The target is a PUA domain-containing protein from Candidatus Lokiarchaeota archaeon.

Target sequence: MEITPNSTIFTKLLRKFNSLLKYQYGINQENIGLINNSNLFFILSKNTKRLRFIKYNGNLIATFRSNDGKLVFTKEGATLIKNLLPFPKMRVKILDEITSFIKKGRNLFVKHIIDFDPEIRPGSEVLVVNSKDELIATGKIIMSKRDLATFKSGVAVKIR

Starting binder sequence: MDKEEVKRIFEELIKIMEKVAKELPQFQSFLDDAKEAYESFLESGLSKENAEMVFADIQNFAVDLSLDHPDYEEIKRLLEQIRDQLEQ

Predicted complex (target, then binder):
Amino acid sequence: MEITPNSTIFTKLLRKFNSLLKYQYGINQENIGLINNSNLFFILSKNTKRLRFIKYNGNLIATFRSNDGKLVFTKEGATLIKNLLPFPKMRVKILDEITSFIKKGRNLFVKHIIDFDPEIRPGSEVLVVNSKDELIATGKIIMSKRDLATFKSGVAVKIR
Amino acid sequence: MDKEEVKRIFEELIKIMEKVAKELPQFQSFLDDAKEAYESFLESGLSKENAEMVFADIQNFAVDLSLDHPDYEEIKRLLEQIRDQLEQ
Repeated sequence: MEITPNSTIFTKLLRKFNSLLKYQYGINQENIGLINNSNLFFILSKNTKRLRFIKYNGNLIATFRSNDGKLVFTKEGATLIKNLLPFPKMRVKILDEITSFIKKGRNLFVKHIIDFDPEIRPGSEVLVVNSKDELIATGKIIMSKRDLATFKSGVAVKIR
Repeated sequence: MDKEEVKRIFEELIKIMEKVAKELPQFQSFLDDAKEAYESFLESGLSKENAEMVFADIQNFAVDLSLDHPDYEEIKRLLEQIRDQLEQ
């Protein structure tokens, strides 16, 4: 069931969405304001009425996971989010020569990371970017800052 | 698209997801989503938009599941088979 703008239910869902952008992703209020609310669509479960999906400009940008309250972006949604986050927030920068493997969904090994946002913690969603800050993929980082500095091998990011 | 094959794959997927949901209660919402997608498929065929939404939801959880559950690879394989059928 798709919820269109300018309803009471839309306003409640918009507040939830904006709160998740702020608290889960650290997007400041000014940059949240760059999202055109009239182009947002919230999709509820037919059976349970819970929020499932978010569309923006006709594209599916995010899923909402009711089991843990997380908002998880598609690649299209991650492109939007990257434009709302100043470099280096949430970035993991990789060697240009491995971008094709990462685009195919192969997990990112620590040895291929050349730089990263120092405030990233294990379990965080990250934006995997090339040398030009272009989005290659999203993923979940599973190494700490200390791990990234000390380990020579192993998976650092599970690619989505 | 072979509708009987997609039906068979969905039923196999749901059985495995039911097994996972018994072991991991947090997986229940993804099982509910898969069942809703299957209902839509049975009623009217799965539209491309509905398929994309179901796969995005389940695929996003599957990254987290791969850390904790042996059935992840089979769930992933079955989702890929459904997607391949829909792209024919």

All structures here are predicted, and every outcome is computed from the modelled interface rather than measured.

The first step makes two replacements, E36->Y and V63->W, in the starting minibinder, our initial reference. The pair is predicted to be deleterious. In the reference, E36 on binder helix 2 hydrogen-bonds to target S45 and the backbone of K46, and forms a salt bridge with R52. V63, on helix 3, rests against target K158 and R160. The variant cannot be placed reliably on the target, so any crowding by the two aromatic rings is conjecture.

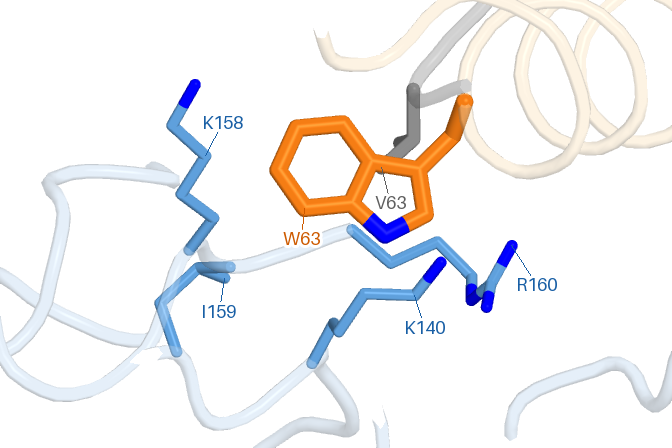
Binder V63->W, with the old side chain in gray, the new one in orange, and target K140, K158, I159 and R160 in blue. The close-ups each come from a single predicted structure, whose polar contacts are dashed; only those that persist from model to model count as bonds in the text.

The next step, E36->Q with A56->T, is also predicted to be deleterious. Glutamine keeps glutamate's shape and can still hydrogen-bond, but lacks the charge to pair with target R52. Threonine adds a branched side chain on helix 3, where alanine only grazes target L60, T63 and T74. No dependable binding pose emerges, and either replacement could be responsible.

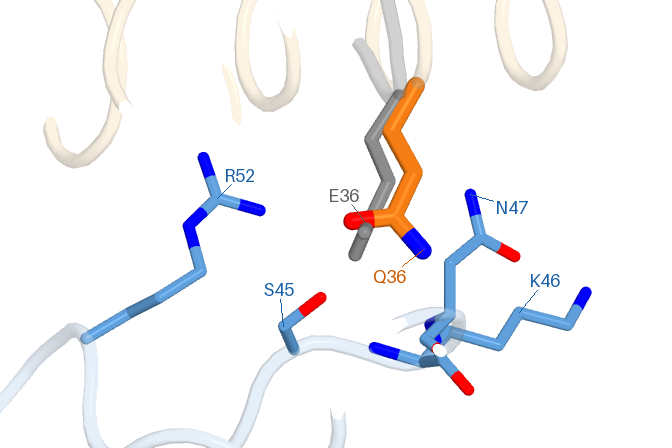
E36->Q, overlaid on the reference pose, near target S45, K46, N47 and R52.

Combining E36->L with V54->Y is predicted to be deleterious. Leucine can make neither the side-chain hydrogen bonds nor the salt bridge of E36. On helix 3, V54 just brushes target R52 and F53, but light contact need not mean there is room for tyrosine. The variant's position is too uncertain to tell.

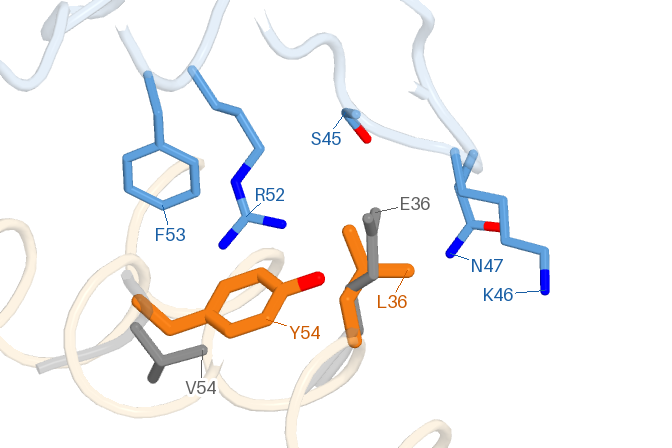
E36->L and V54->Y, overlaid on the reference pose, with target S45, K46, R52 and F53.

E36->L returns alongside M53->S, and the predicted effect is deleterious. M53, on binder helix 3, lies against a hydrophobic patch made of target I43, F53 and L60. Small, polar serine would probably leave that patch uncovered while leucine gives up the polar bonds of E36, although no trustworthy pose confirms this.

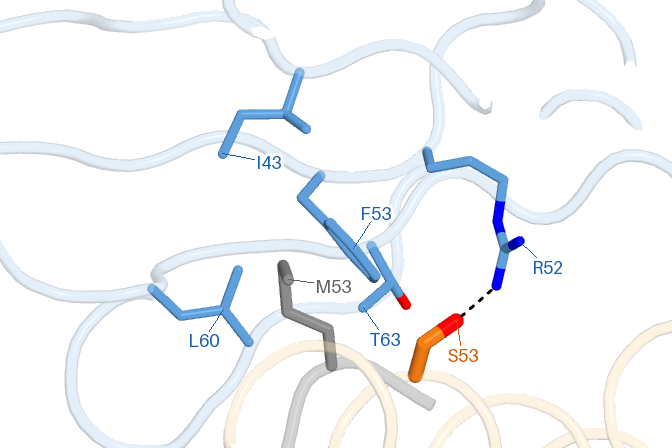
M53->S beside target I43, F53 and L60.

The step to E52->I and N60->D, both on helix 3, is predicted to be deleterious. E52 hardly reaches target L60, whereas binder N60 hydrogen-bonds to target T63, has a backbone hydrogen bond with R160 and leans on V72. Aspartate is about the size of asparagine, but adds a charge and loses the side-chain hydrogen-bond donor. That may matter here, though the new contacts are unresolved.

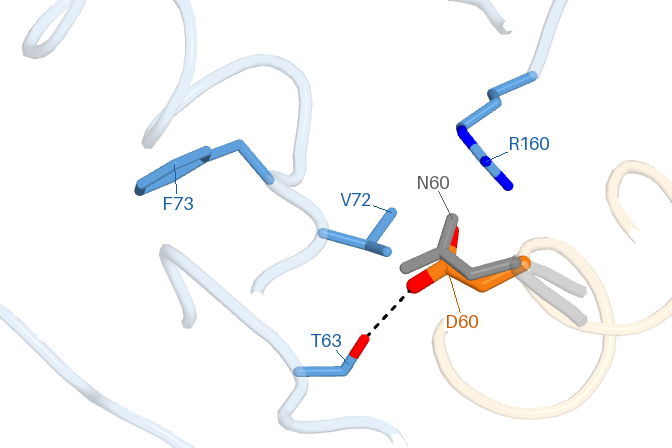
N60->D among target T63, V72, F73 and R160.

For E36->H with M53->V, the prediction is deleterious. Histidine offers target R52 no negative charge. Valine stays hydrophobic but is shorter and less flexible than methionine, so it may not reach across target I43, F53 and L60. With no convincing bound arrangement, both explanations remain inferences.

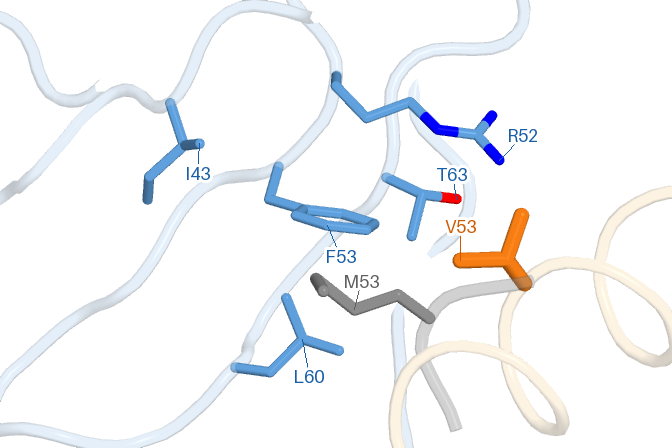
M53->V facing target I43, F53 and L60.

Making E52->A and L67->I together is predicted to be beneficial, and this design becomes the reference. A52 only skims target L60, as the glutamate did. In the loop after helix 3, leucine lay against target K158, while isoleucine has no consistent partner. Elsewhere, binder D33 gains a hydrogen bond to target S66. The replaced residues' own contacts do not explain the gain, which may reflect a small shift in how the binder sits.

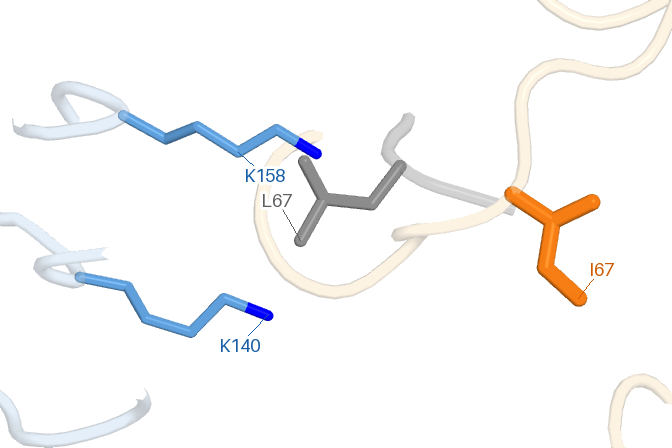
L67->I with target K140 and K158.

Against this reference, M53->Y with A56->S is predicted to be strongly deleterious. M53 covers target F53 and L60, and A56 sits at the edge of target L60 and T63. The replacements bring a rigid ring and two hydroxyl groups to this largely hydrophobic area. A poor fit is plausible, but the variant has no reliable pose to inspect.

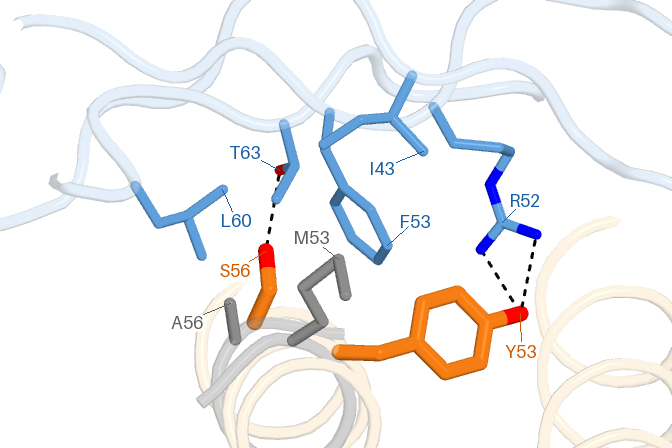
M53->Y and A56->S near target I43, F53, L60 and T63.

The following step, E49->K plus D64->V, is predicted to be highly deleterious. These acidic residues lie at opposite ends of helix 3, where E49 forms a salt bridge with target K55, and D64 with target R65 and R160. Each is also near a like charge on the target, E2 and E125 respectively. The new complex is uncertain, but losing the bridges probably outweighs any relief from repulsion.

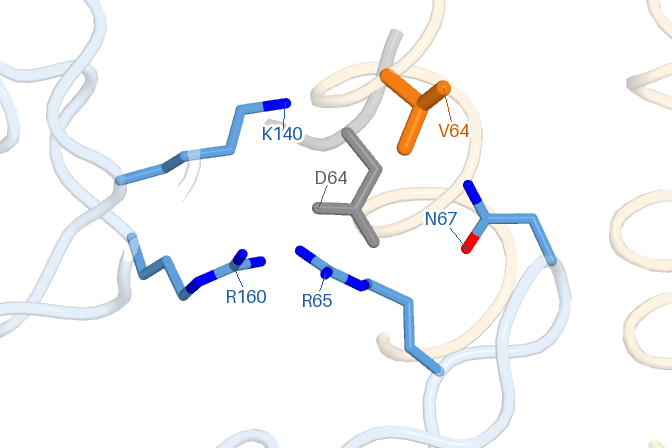
D64->V, overlaid on the reference pose, with target R65, N67, K140 and R160.

Pairing E49->Q with M53->H is likewise predicted to be strongly deleterious. Glutamine removes the charge that attracts target K55, and histidine offers a polar ring where methionine meets target F53 and L60. Both could loosen this end of helix 3, though the model cannot settle where the variant sits.

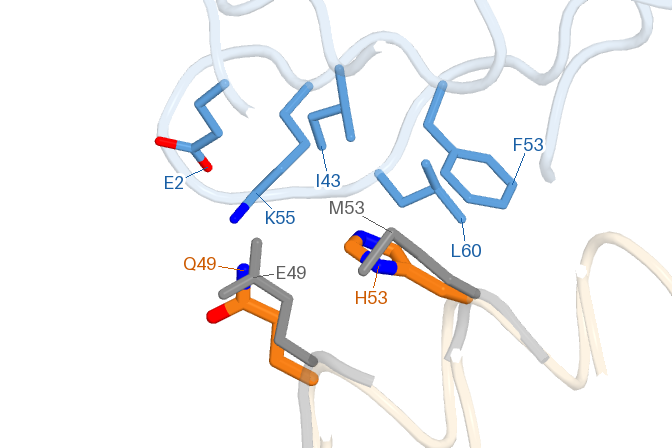
M53->H and E49->Q with target E2, I43, F53, K55 and L60.

Next come the binder replacements A37->S and S66->D, which are predicted to be strongly beneficial. Both join E52->A and L67->I in the reference. Position 37, on helix 2, has no steady target contact before or after. In the loop, binder S66 grazed target K158, and D66 holds no lasting contact. Binder S29 and N60 also stop resting on target S66 and V72 respectively, and binder E39 loses its hydrogen bond to target N47.

These contacts do not explain so large a gain. Extra negative charge may suit the basic surface nearby, but neither replacement is tried alone.

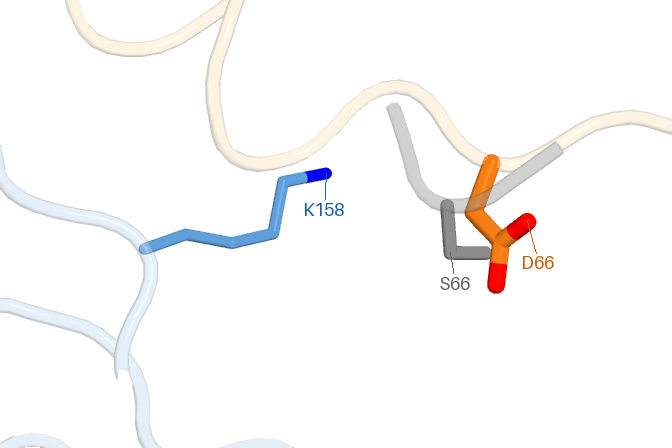
Binder S66->D and target K158.

Adding S29->L and E36->W to this reference is predicted to be strongly deleterious. On helix 2, S29 hydrogen-bonds to the backbone of target S66, whereas leucine leans on target N67. Tryptophan lies against target S45, R52 and F53, without glutamate's hydrogen bonds or salt bridge. Both new residues touch the target, which suggests that bulk is a poor substitute for polar bonds here.

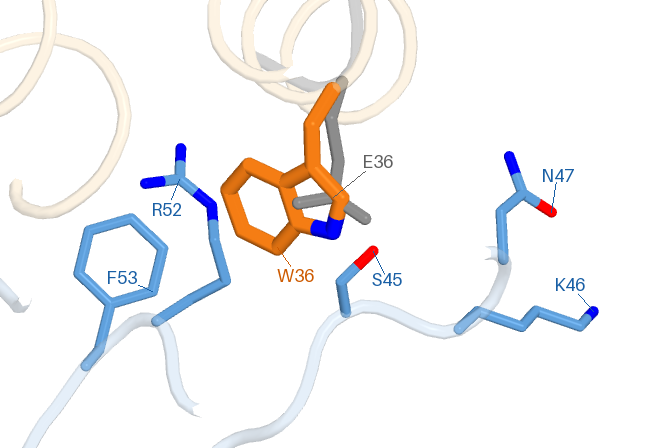
E36->W beside target S45, K46, R52 and F53.

D33->E with M53->Q is predicted to be deleterious. On helix 2, D33 forms salt bridges with target R50 and R52 and hydrogen-bonds to target S66. The longer glutamate still bonds to that serine but pairs with target R65 instead, so keeping the charge does not keep the partners. Q53 retains contact with target F53 and loses L60. Binder A52 and N60 now press against target L60 and R65 respectively, apparently without making up the difference.

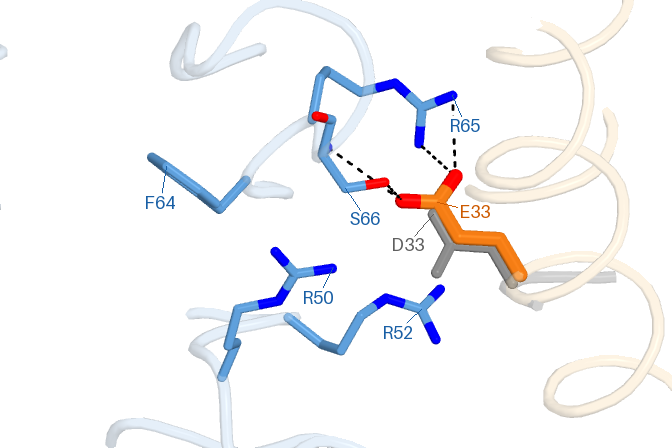
D33->E among target R50, R52, R65 and S66.

The step to E36->M and E39->D is predicted to be highly deleterious. Methionine lies along target R52 but makes none of the polar bonds of E36, while position 39, also on helix 2, remains only marginally in touch with target N47. Binder N60 regains target V72, but F30 loses target N67, and D33 loses its bridge to target R50 and its packing against R52. The disturbance seems to spread along helix 2.

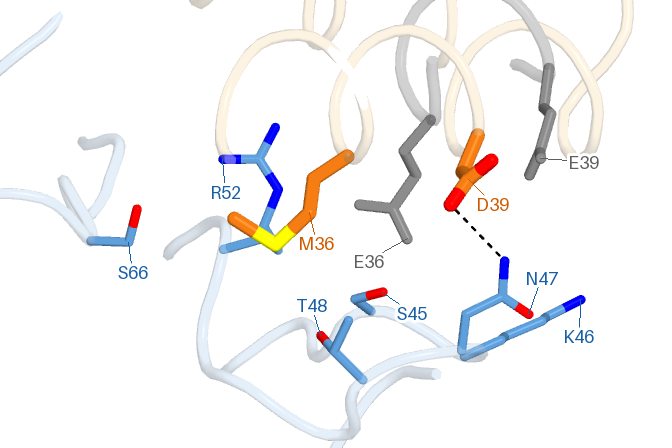
E36->M and E39->D with target S45, K46, N47 and R52.

For D33->L with Q59->E, the predicted effect is strongly deleterious. Leucine still touches target R52 and S66 but cannot form salt bridges, and binder F30 loses target N67. On helix 3, Q59 hydrogen-bonds to the backbone of target I159 and lies against R160, whereas glutamate scarcely meets R160. Having an opposite charge nearby does not guarantee a salt bridge.

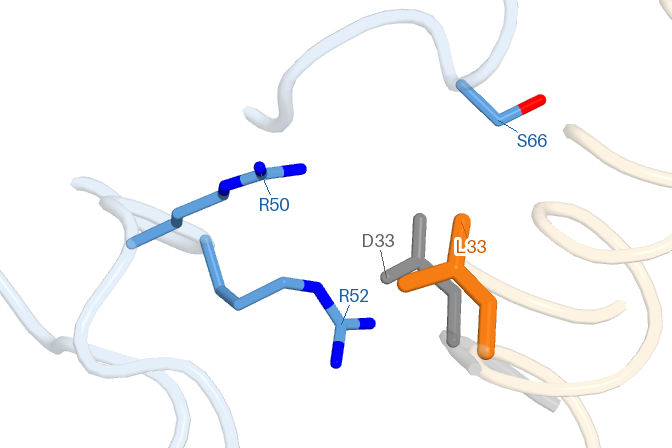
D33->L near target R50, R52 and S66.

Together, E36->G and V63->N are predicted to be strongly deleterious. Glycine removes the side chain that engages target S45, K46 and R52, and tends to destabilize helices. Asparagine puts a polar group where V63 nestles against target K140 and R160, with backbone hydrogen bonds to K140 and K158. No reliable pose shows which contacts survive.

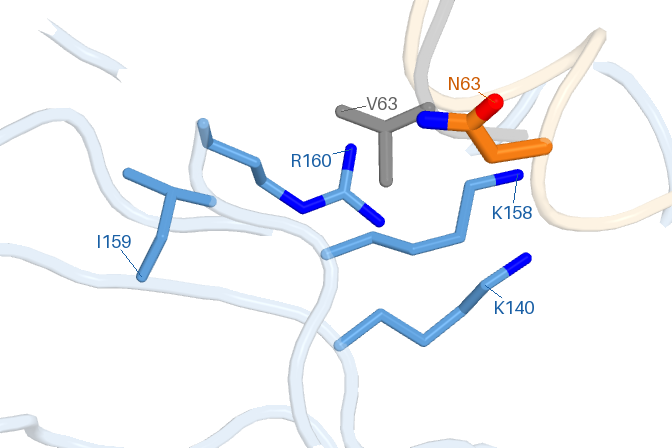
V63->N, overlaid on the reference pose, with target K140, K158, I159 and R160.

The best design overall carries A37->S, E52->A, S66->D and L67->I, a set predicted to be strongly beneficial relative to the start.

Final binder sequence: MDKEEVKRIFEELIKIMEKVAKELPQFQSFLDDAKESYESFLESGLSKENAAMVFADIQNFAVDLDIDHPDYEEIKRLLEQIRDQLEQ

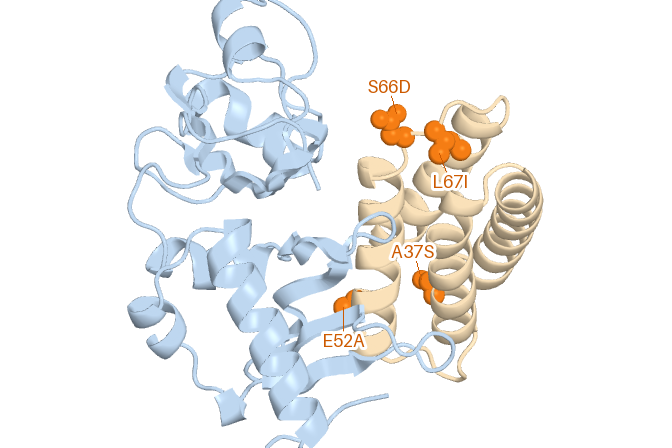
The final complex, with the target in pale blue, the binder in pale orange and the side chains that differ from the start as orange spheres.

For this target, the predictions favor acidic and polar side chains matched to its arginines, lysines and hydrogen-bonding groups. On binder helix 2, that means glutamate at 36 for target S45, K46 and R52, aspartate at 33 for target R50, R52 and S66, and serine at 29 for the backbone of target S66. On helix 3, they favor acids at 49 and 64, facing target K55 and K140/R160 respectively, and neutral amides at 59 and 60 for target I159, T63 and R160. Hydrophobic contact comes from the binder's flexible M53 over target F53 and L60, its compact V63 against target K140 and R160, and its F30 beside target N67.

The predictions disfavor neutralizing or reversing those acids, trading polar bonds for bulk, and putting shorter, polar or aromatic residues at 53. Because the replacements come in pairs, each preference is an inference, best supported at 36 and 53, where many alternatives appear and every such variant fares worse. The favored designs leave these central contacts in place and vary positions at the margins of the interface.